# Designing a minibinder for dTMP kinase

The target is dTMP kinase from Mycobacteriales.

Target sequence: MASKLPFRSADIYGYLKLLSPLSRAHFLFHALHLALELAGKRDADTVLLNAYWYKYFATEVAHGGEPSVLRQLAAGFPEPDLTFYLTISPADALARKRQRSDYESGYGDKDEFLAFQERSHATIETLAEEFAWIRLDGTTAPADLTTAMSERIREDS

Starting binder: MRLIVVRFKSLAILKLLLAPLGLKIKKQDVNGFSVVIYELSDKTLLILNFGDDDDDDDDEFEEEFEEEEEE

Computed backbone of the complex, before any changes:
């Protein structure tokens, strides 16, 4: 059972803004580890994760964090039984990036935002190769993706 | 307990992936401090992290509210 914490949601967002990059990384990795502990106390056979520590790692590296230090934080997380990486083609990525950049740019920070996203994506690609993630074409129909993933999950058991 | 990571772009896409399995996001368990734990079925949990896909929020994304019929 998670204890009642002194923080409200709004307090947590404000708190994160005050943290140095390393302190922020510790906080986020702790929060994820706590979620795994809570999930482990439930009677569940399967835990699905979207980002796991990989997103935090890629984001912090893109912010200039030290990969070796971040890897030490990540060392406490068990290796997943399976990781599926739903990718898109370069053409689709470009089309979606242009549309989002038009809405997200505000006034004049578009190039820095794109560079940040590219660094984060490059780190994710490195992790995908390192851990041999199962790549699936993200433009495939959702039902077919679900079938493919279910088959791999069944075979892995 | 198995740990399975599915890296998807948005929660809307996740809902489409879960539908053929008869899984719905039924319950949100928020501890106010960390990531969100959802119950997808009696034996399957979903953990979503802060900051994941922040730059691709769906305008159509809606919190799923379900009334449990327990009686």
């Amino acid at each position: 059972m998670a204890s009642k914490l002194p923080f409200r949601s709004a307090d947590i967002y404000g708190y994160l803004k005050l943290l140095s990059p390393l302190s922020r990384a510790h906080f986020l990795f702790h929060a994820l580890h706590l979620a795994l502990e809570l999930a482990g106390k439930r009677d569940a056979d399967t835990v699905l994760l979207n980002a796991y520590w990989y997103k935090y790692f890629a984001t912090e590296v893109a912010h200039g964090g030290e990969p070796s230090v971040l890897r030490q934080l990540a060392a406490g997380f068990p290796e997943p039984d399976l990781t599926f990486y739903l990718t898109i083609s370069p053409a689709d990525a470009l089309a979606r990036k242009r549309q989002r950049s038009d809405y997200e740019s505000g006034y004049g920070d578009k190039d820095e935002f794109l560079a940040f996203q590219e660094r984060s994506h490059a780190t994710i690609e490195t992790l995908a190769e390192e851990f041999a993630w199962i790549r699936l074409d993200g433009t495939t129909a959702p039902a077919d993706l679900t079938t493919a993933m279910s088959e791999r999950i069944r075979e892995d058991s | 307990m198995r740990l399975i990571v599915v890296r998807f772009k948005s929660l809307a896409i996740l809902k489409l992936l879960l539908a053929p399995l008869g899984l719905k996001i039924k319950k949100q368990d928020v501890n106010g401090f960390s990531v969100v734990i959802y119950e997808l079925s009696d034996k399957t949990l979903l953990i979503l992290n802060f900051g994941d896909d922040d730059d691709d929020d769906d305008d159509e994304f809606e919190e799923e509210f379900e009334e449990e019929e327990e009686e």

All structures and effects described here are computed predictions, plausible but untested by experiment.

## 1. K9E

Q: The binder's loop residue K9 lies near target R96, another positive charge. Is the K9E variant predicted to bind worse than the starting design?

A: No, they're comparable, so the start remains the incumbent. Glutamate removes the like-charge pairing but only grazes R96, perhaps too distant to help.

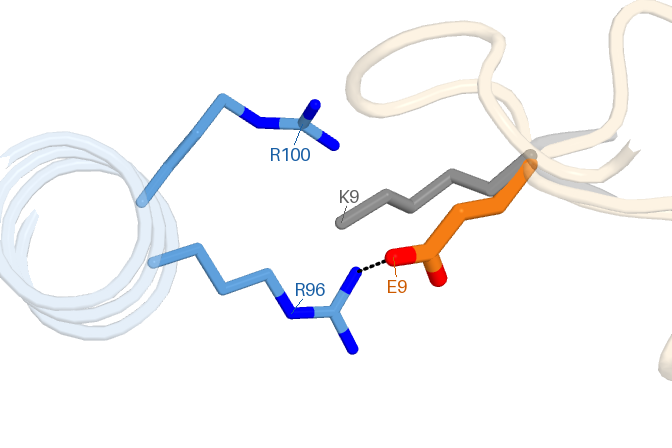
K9E near target R96 and R100, with the old side chain gray, the new one orange and target residues blue. Here and below, any dashes link polar atoms that lie close in one sampled model; the text follows the consensus of the predictions, so the two can differ.

## 2. R2I/L45A

Q: In the binder's first strand, R2 hydrogen-bonds to the backbone of target D45, V47 and I153. In its fourth, L45 pairs with target T46 and L48 and rests against A39, R42 and A44. Does R2I/L45A weaken predicted binding?

A: Yes. The binder shifts, I2 moves to target L49 and P80–L82, and A45 makes little contact. The strand pairing seems disturbed, though neither replacement can be blamed alone.

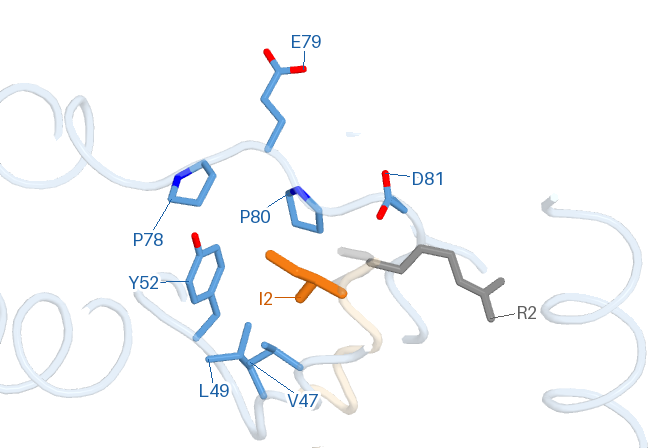
R2I near target V47, L49, P80 and D81, with the old binder overlaid on the new pose.

## 3. V6N

Q: The binder's V6, in the first strand, pairs with the backbone of target L49 and touches M149. Any predicted binding penalty from V6N?

A: Yes, a penalty. Asparagine adds backbone pairing with target A51 but loses M149. A polar amide probably suits this greasy spot less well than valine.

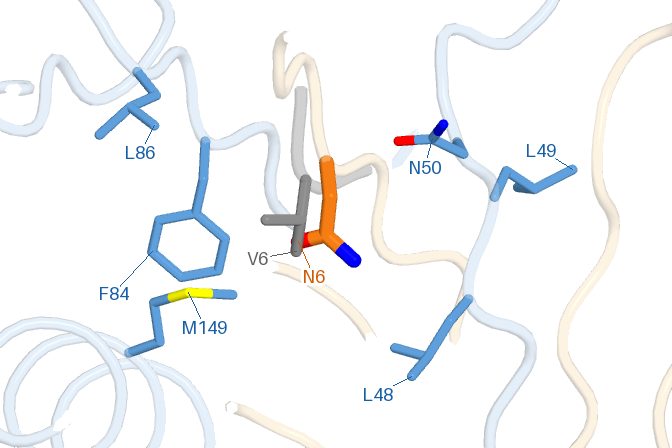
V6N among target L49, N50, F84 and M149.

## 4. L17N

Q: The binder's helix sets L17 against target P142, L145 and M149, with a backbone hydrogen bond to T146. Would L17N likely compromise the modelled hold?

A: Yes, it likely would. Asparagine keeps P142 and T146 but loses L145 and M149, suggesting that this patch needs leucine's hydrophobic reach.

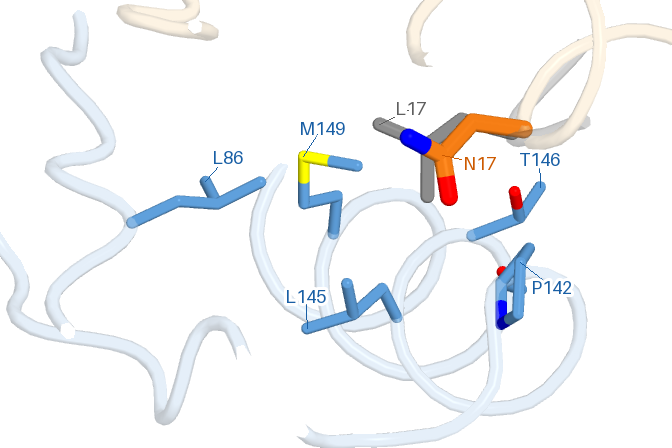
L17N beside target P142, L145, T146 and M149.

## 5. V30Y/L48V

Q: The binder's V30, in the second strand, has no lasting target contact, while L48, in the fourth, just brushes target N50. Is V30Y/L48V predicted to bind worse than the incumbent?

A: No, better, and it becomes the incumbent. Y30 reaches target L38, while V48 still only brushes N50. A backbone hydrogen bond to N50 also passes from binder F8 to binder N49. The ring's added packing may help, but neither replacement is tested alone.

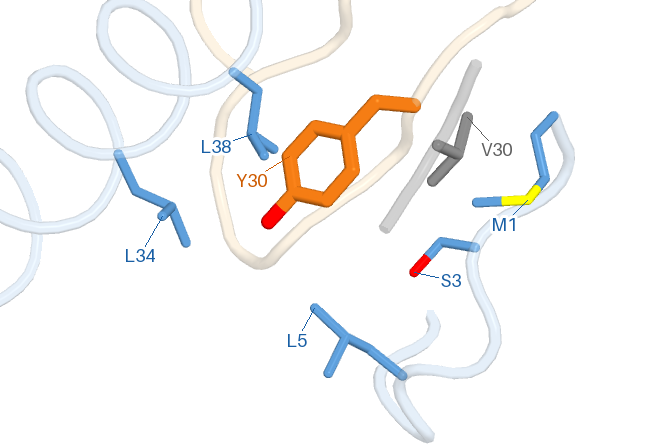
V30Y near target L5, L34 and L38.

## 6. N31P

Q: The binder's N31, in the second strand, lightly touches target L5. Does N31P make for a weaker binder in the model?

A: Yes, weaker. Proline only skims target A2 and S9, so the contacts explain little. Its constrained backbone and missing amide hydrogen may unsettle the strand.

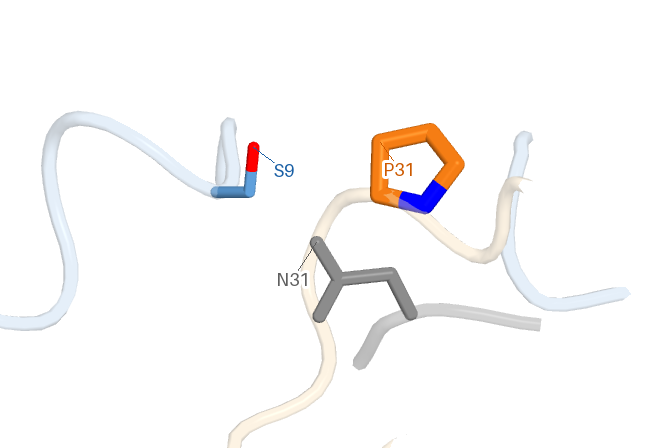
N31P near target S9, with the old binder overlaid on the new pose.

## 7. V6D

Q: The binder's V6 pairs with target L49 and leans on M149. Any expected cost to binding from V6D?

A: Yes, a large one. Backbone pairing survives, but position 6 loses M149. The binder's helix also gives up ground, with L16 leaving target P142 and L17 leaving M149. Burying a charge here probably costs even more than burying asparagine's neutral amide.

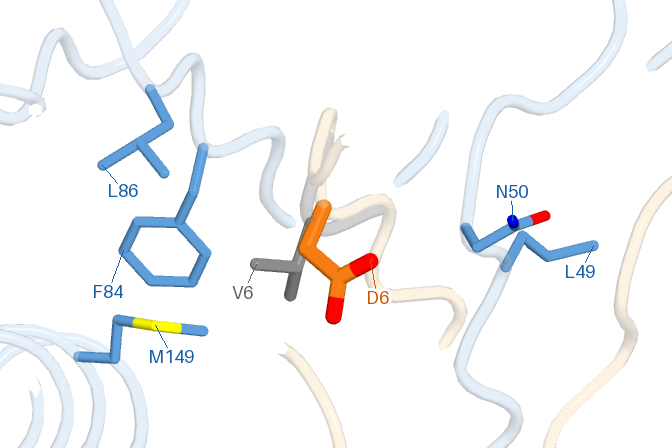
V6D among target L49, F84, L86 and M149.

## 8. F8E

Q: Just past the binder's first strand, F8 rests against target L86. Would F8E be expected to loosen the hold?

A: Unlikely; the hold probably tightens, and this candidate takes over as incumbent. E8 gives up L86 but forms a backbone hydrogen bond with target N50. Shedding the bulky ring may let the main chain settle closer.

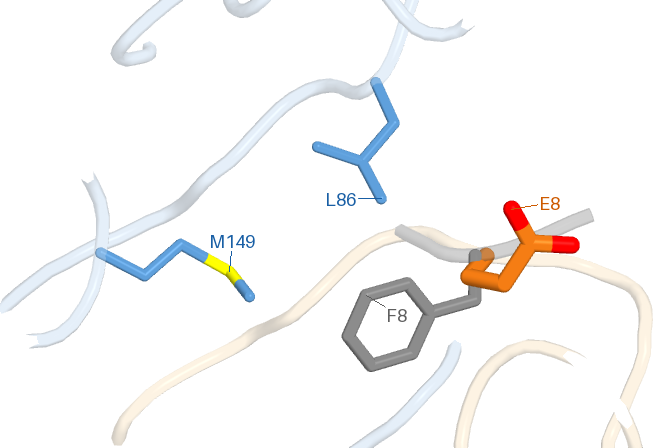
F8E near target L86 and M149.

## 9. S34N

Q: The binder's loop residue S34 touches target I12. Is the S34N variant worse at binding in the prediction?

A: No, it's better, and the replacement is kept. N34 hydrogen-bonds to target Y56, plausibly because its amide reaches farther than serine's hydroxyl. Other changes may contribute: binder E8 gains a salt bridge to target R96, and binder F33 picks up target I12 as binder F50 lets go of it.

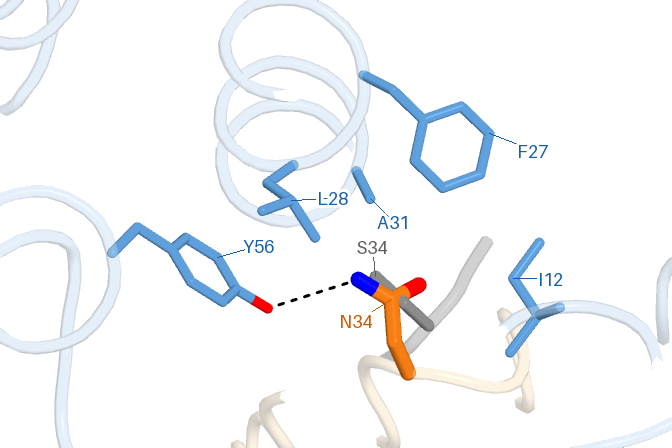
S34N among target I12, F27, L28 and Y56.

## 10. M1R

Q: The binder's N-terminal M1 lies against target G40 and V47. Does M1R weaken computed binding?

A: Yes, even though arginine keeps both contacts and adds hydrogen bonds to the backbone of target G40, R42 and A44. Losses elsewhere, including binder L3's contact with target P78, may offset these, but the cause is unclear.

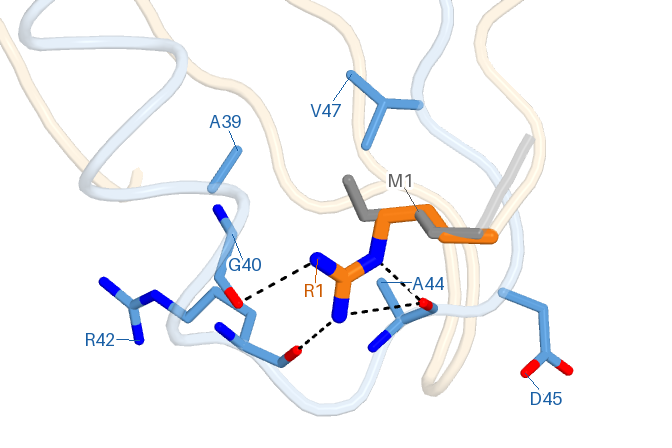
M1R beside target G40, R42, A44 and V47.

## 11. D29E

Q: From the binder's second strand, D29 forms a salt bridge with target R42. Any predicted penalty from D29E?

A: None, and no bonus either, so D29 stays. Glutamate makes the same bridge, suggesting that R42 accommodates either length of acid.

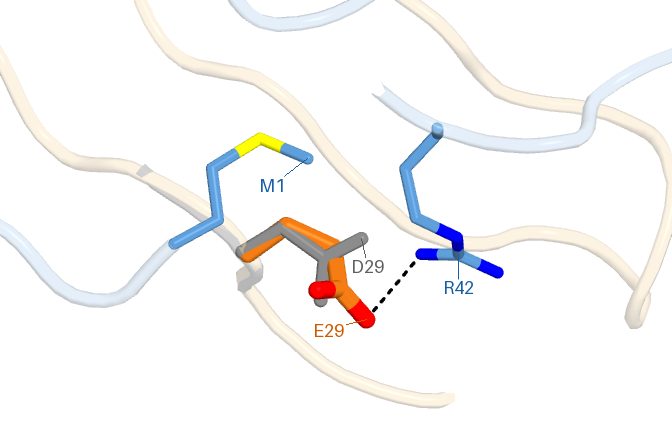
D29E beside target R42 and M1.

## 12. L16K

Q: The binder's L16, on the helix, touches target P142. Would L16K likely compromise the modelled grip?

A: Unlikely; it probably stays the same, and the incumbent stands. Lysine finds no steady partner, so this contact appears more dispensable than those of neighboring L17.

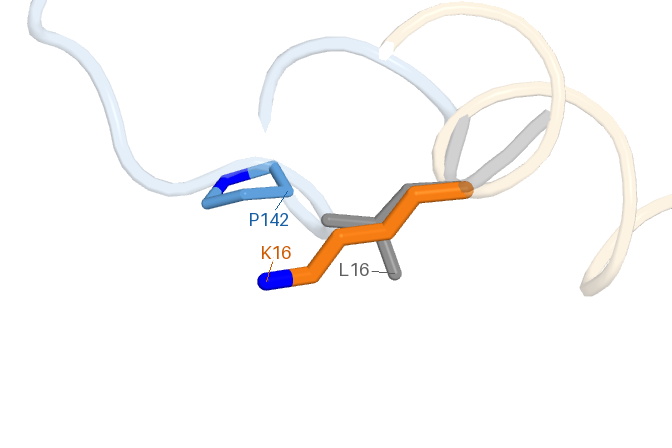
L16K near target P142.

## 13. D52Q

Q: The binder's loop residue D52 hydrogen-bonds to target H63. Is D52Q predicted to bind worse than the incumbent?

A: No, they're comparable, and D52 is retained. Glutamine makes no lasting contact. The bond to H63 may be worth little, as is common when water competes for polar groups.

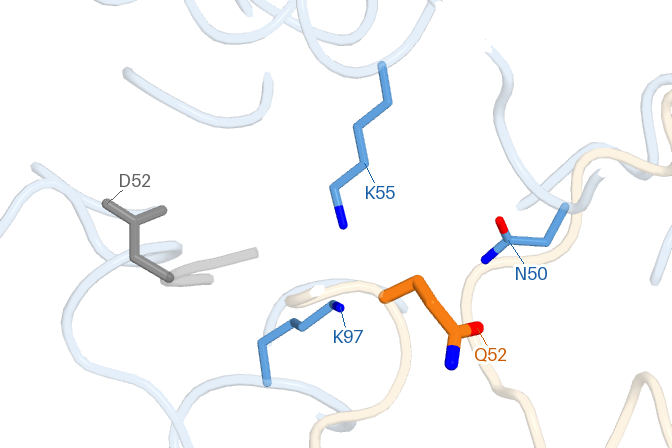
D52Q near target N50, K55 and K97, with the old binder overlaid on the new pose.

## 14. R7A

Q: The binder's R7, ending the first strand, pairs with the backbone of target F84 and lies against Y85, I124 and W133. Does R7A reduce predicted affinity?

A: Yes, sharply. Alanine keeps F84 and Y85 but cannot reach I124 or W133. Arginine's long chain and flat tip can pack against hydrophobic and aromatic groups, which probably matters here.

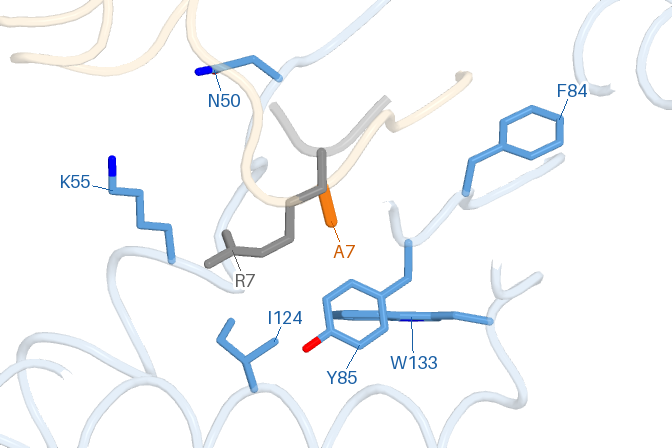
R7A beside target F84, Y85, I124 and W133.

## 15. E69I

Q: In the binder's acidic tail, E69 has no regular contact with the target. Any computed binding penalty from E69I?

A: None, nor any gain, so the incumbent holds. Isoleucine finds no partner either, as expected for a position away from the interface.

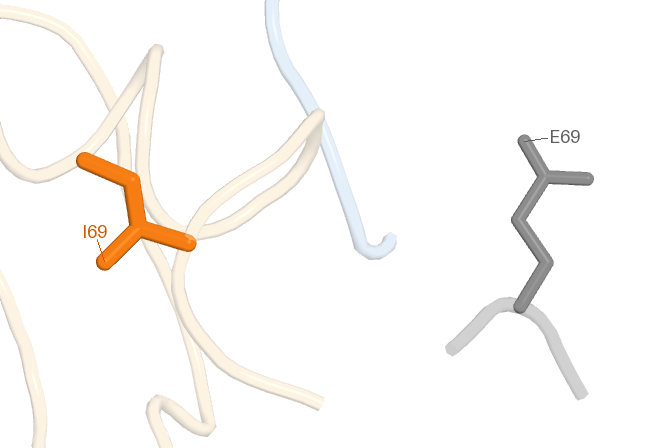
E69I, with the old binder overlaid on the new pose and no target residue close enough to draw.

## 16. R2H

Q: The binder's R2 pairs with target D45 and V47, hydrogen-bonds to the backbone of I153 and now forms a salt bridge with D156. Would R2H likely compromise the predicted hold?

A: Yes, it likely would, and R2 stays. Histidine preserves the strand pairing but loses I153 and D156, probably because it is shorter and mostly uncharged.

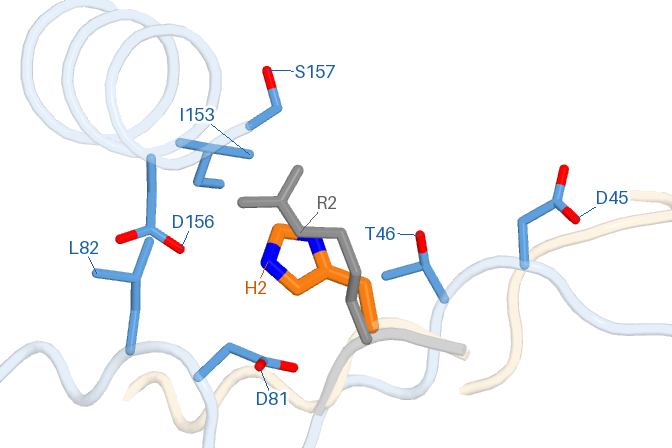
R2H near target D45, I153 and D156.

## The best design

Candidate 9 is the best overall. It carries F8E/V30Y/S34N/L48V and is predicted to bind far better than the start.

Final binder: MRLIVVREKSLAILKLLLAPLGLKIKKQDYNGFNVVIYELSDKTLLIVNFGDDDDDDDDEFEEEFEEEEEE

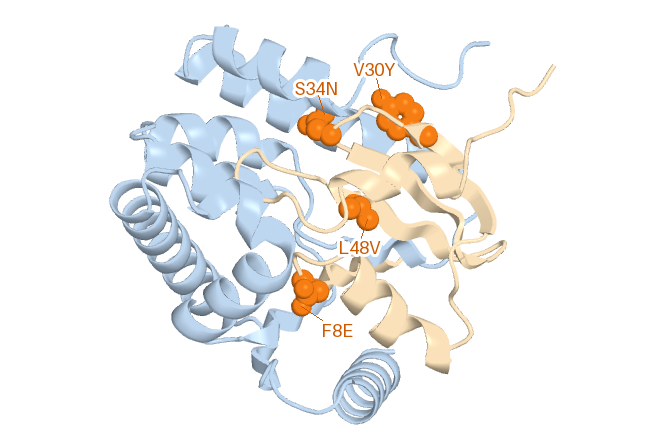
The final complex, with the target pale blue, the binder pale orange and side chains that differ from the start as orange spheres.

## What this target wants

The predictions favor a binder that pairs backbones with the target's strands. Binder residues 2–7 run along target D45–L49 and D81–F84, while binder residues 43–49 follow target D45–N50.

Around that framework, they favor hydrophobic side chains at binder positions 6 and 17, facing target M149. They also favor arginine's reach at position 7, toward target I124 and W133, and at position 2, toward I153 and D156. Glutamate suits binder position 8, near target N50 and R96, and asparagine suits 34, near target Y56. Y30 and V48 are supported only as a pair.

Either acid serves at binder position 29, and positions 9, 16, 52 and 69 tolerate the replacements tried. The predictions argue most strongly against aspartate at 6 and alanine at 7. They also disfavor asparagine at 6 or 17, histidine at 2, proline at 31, arginine at 1 and the R2I/L45A combination.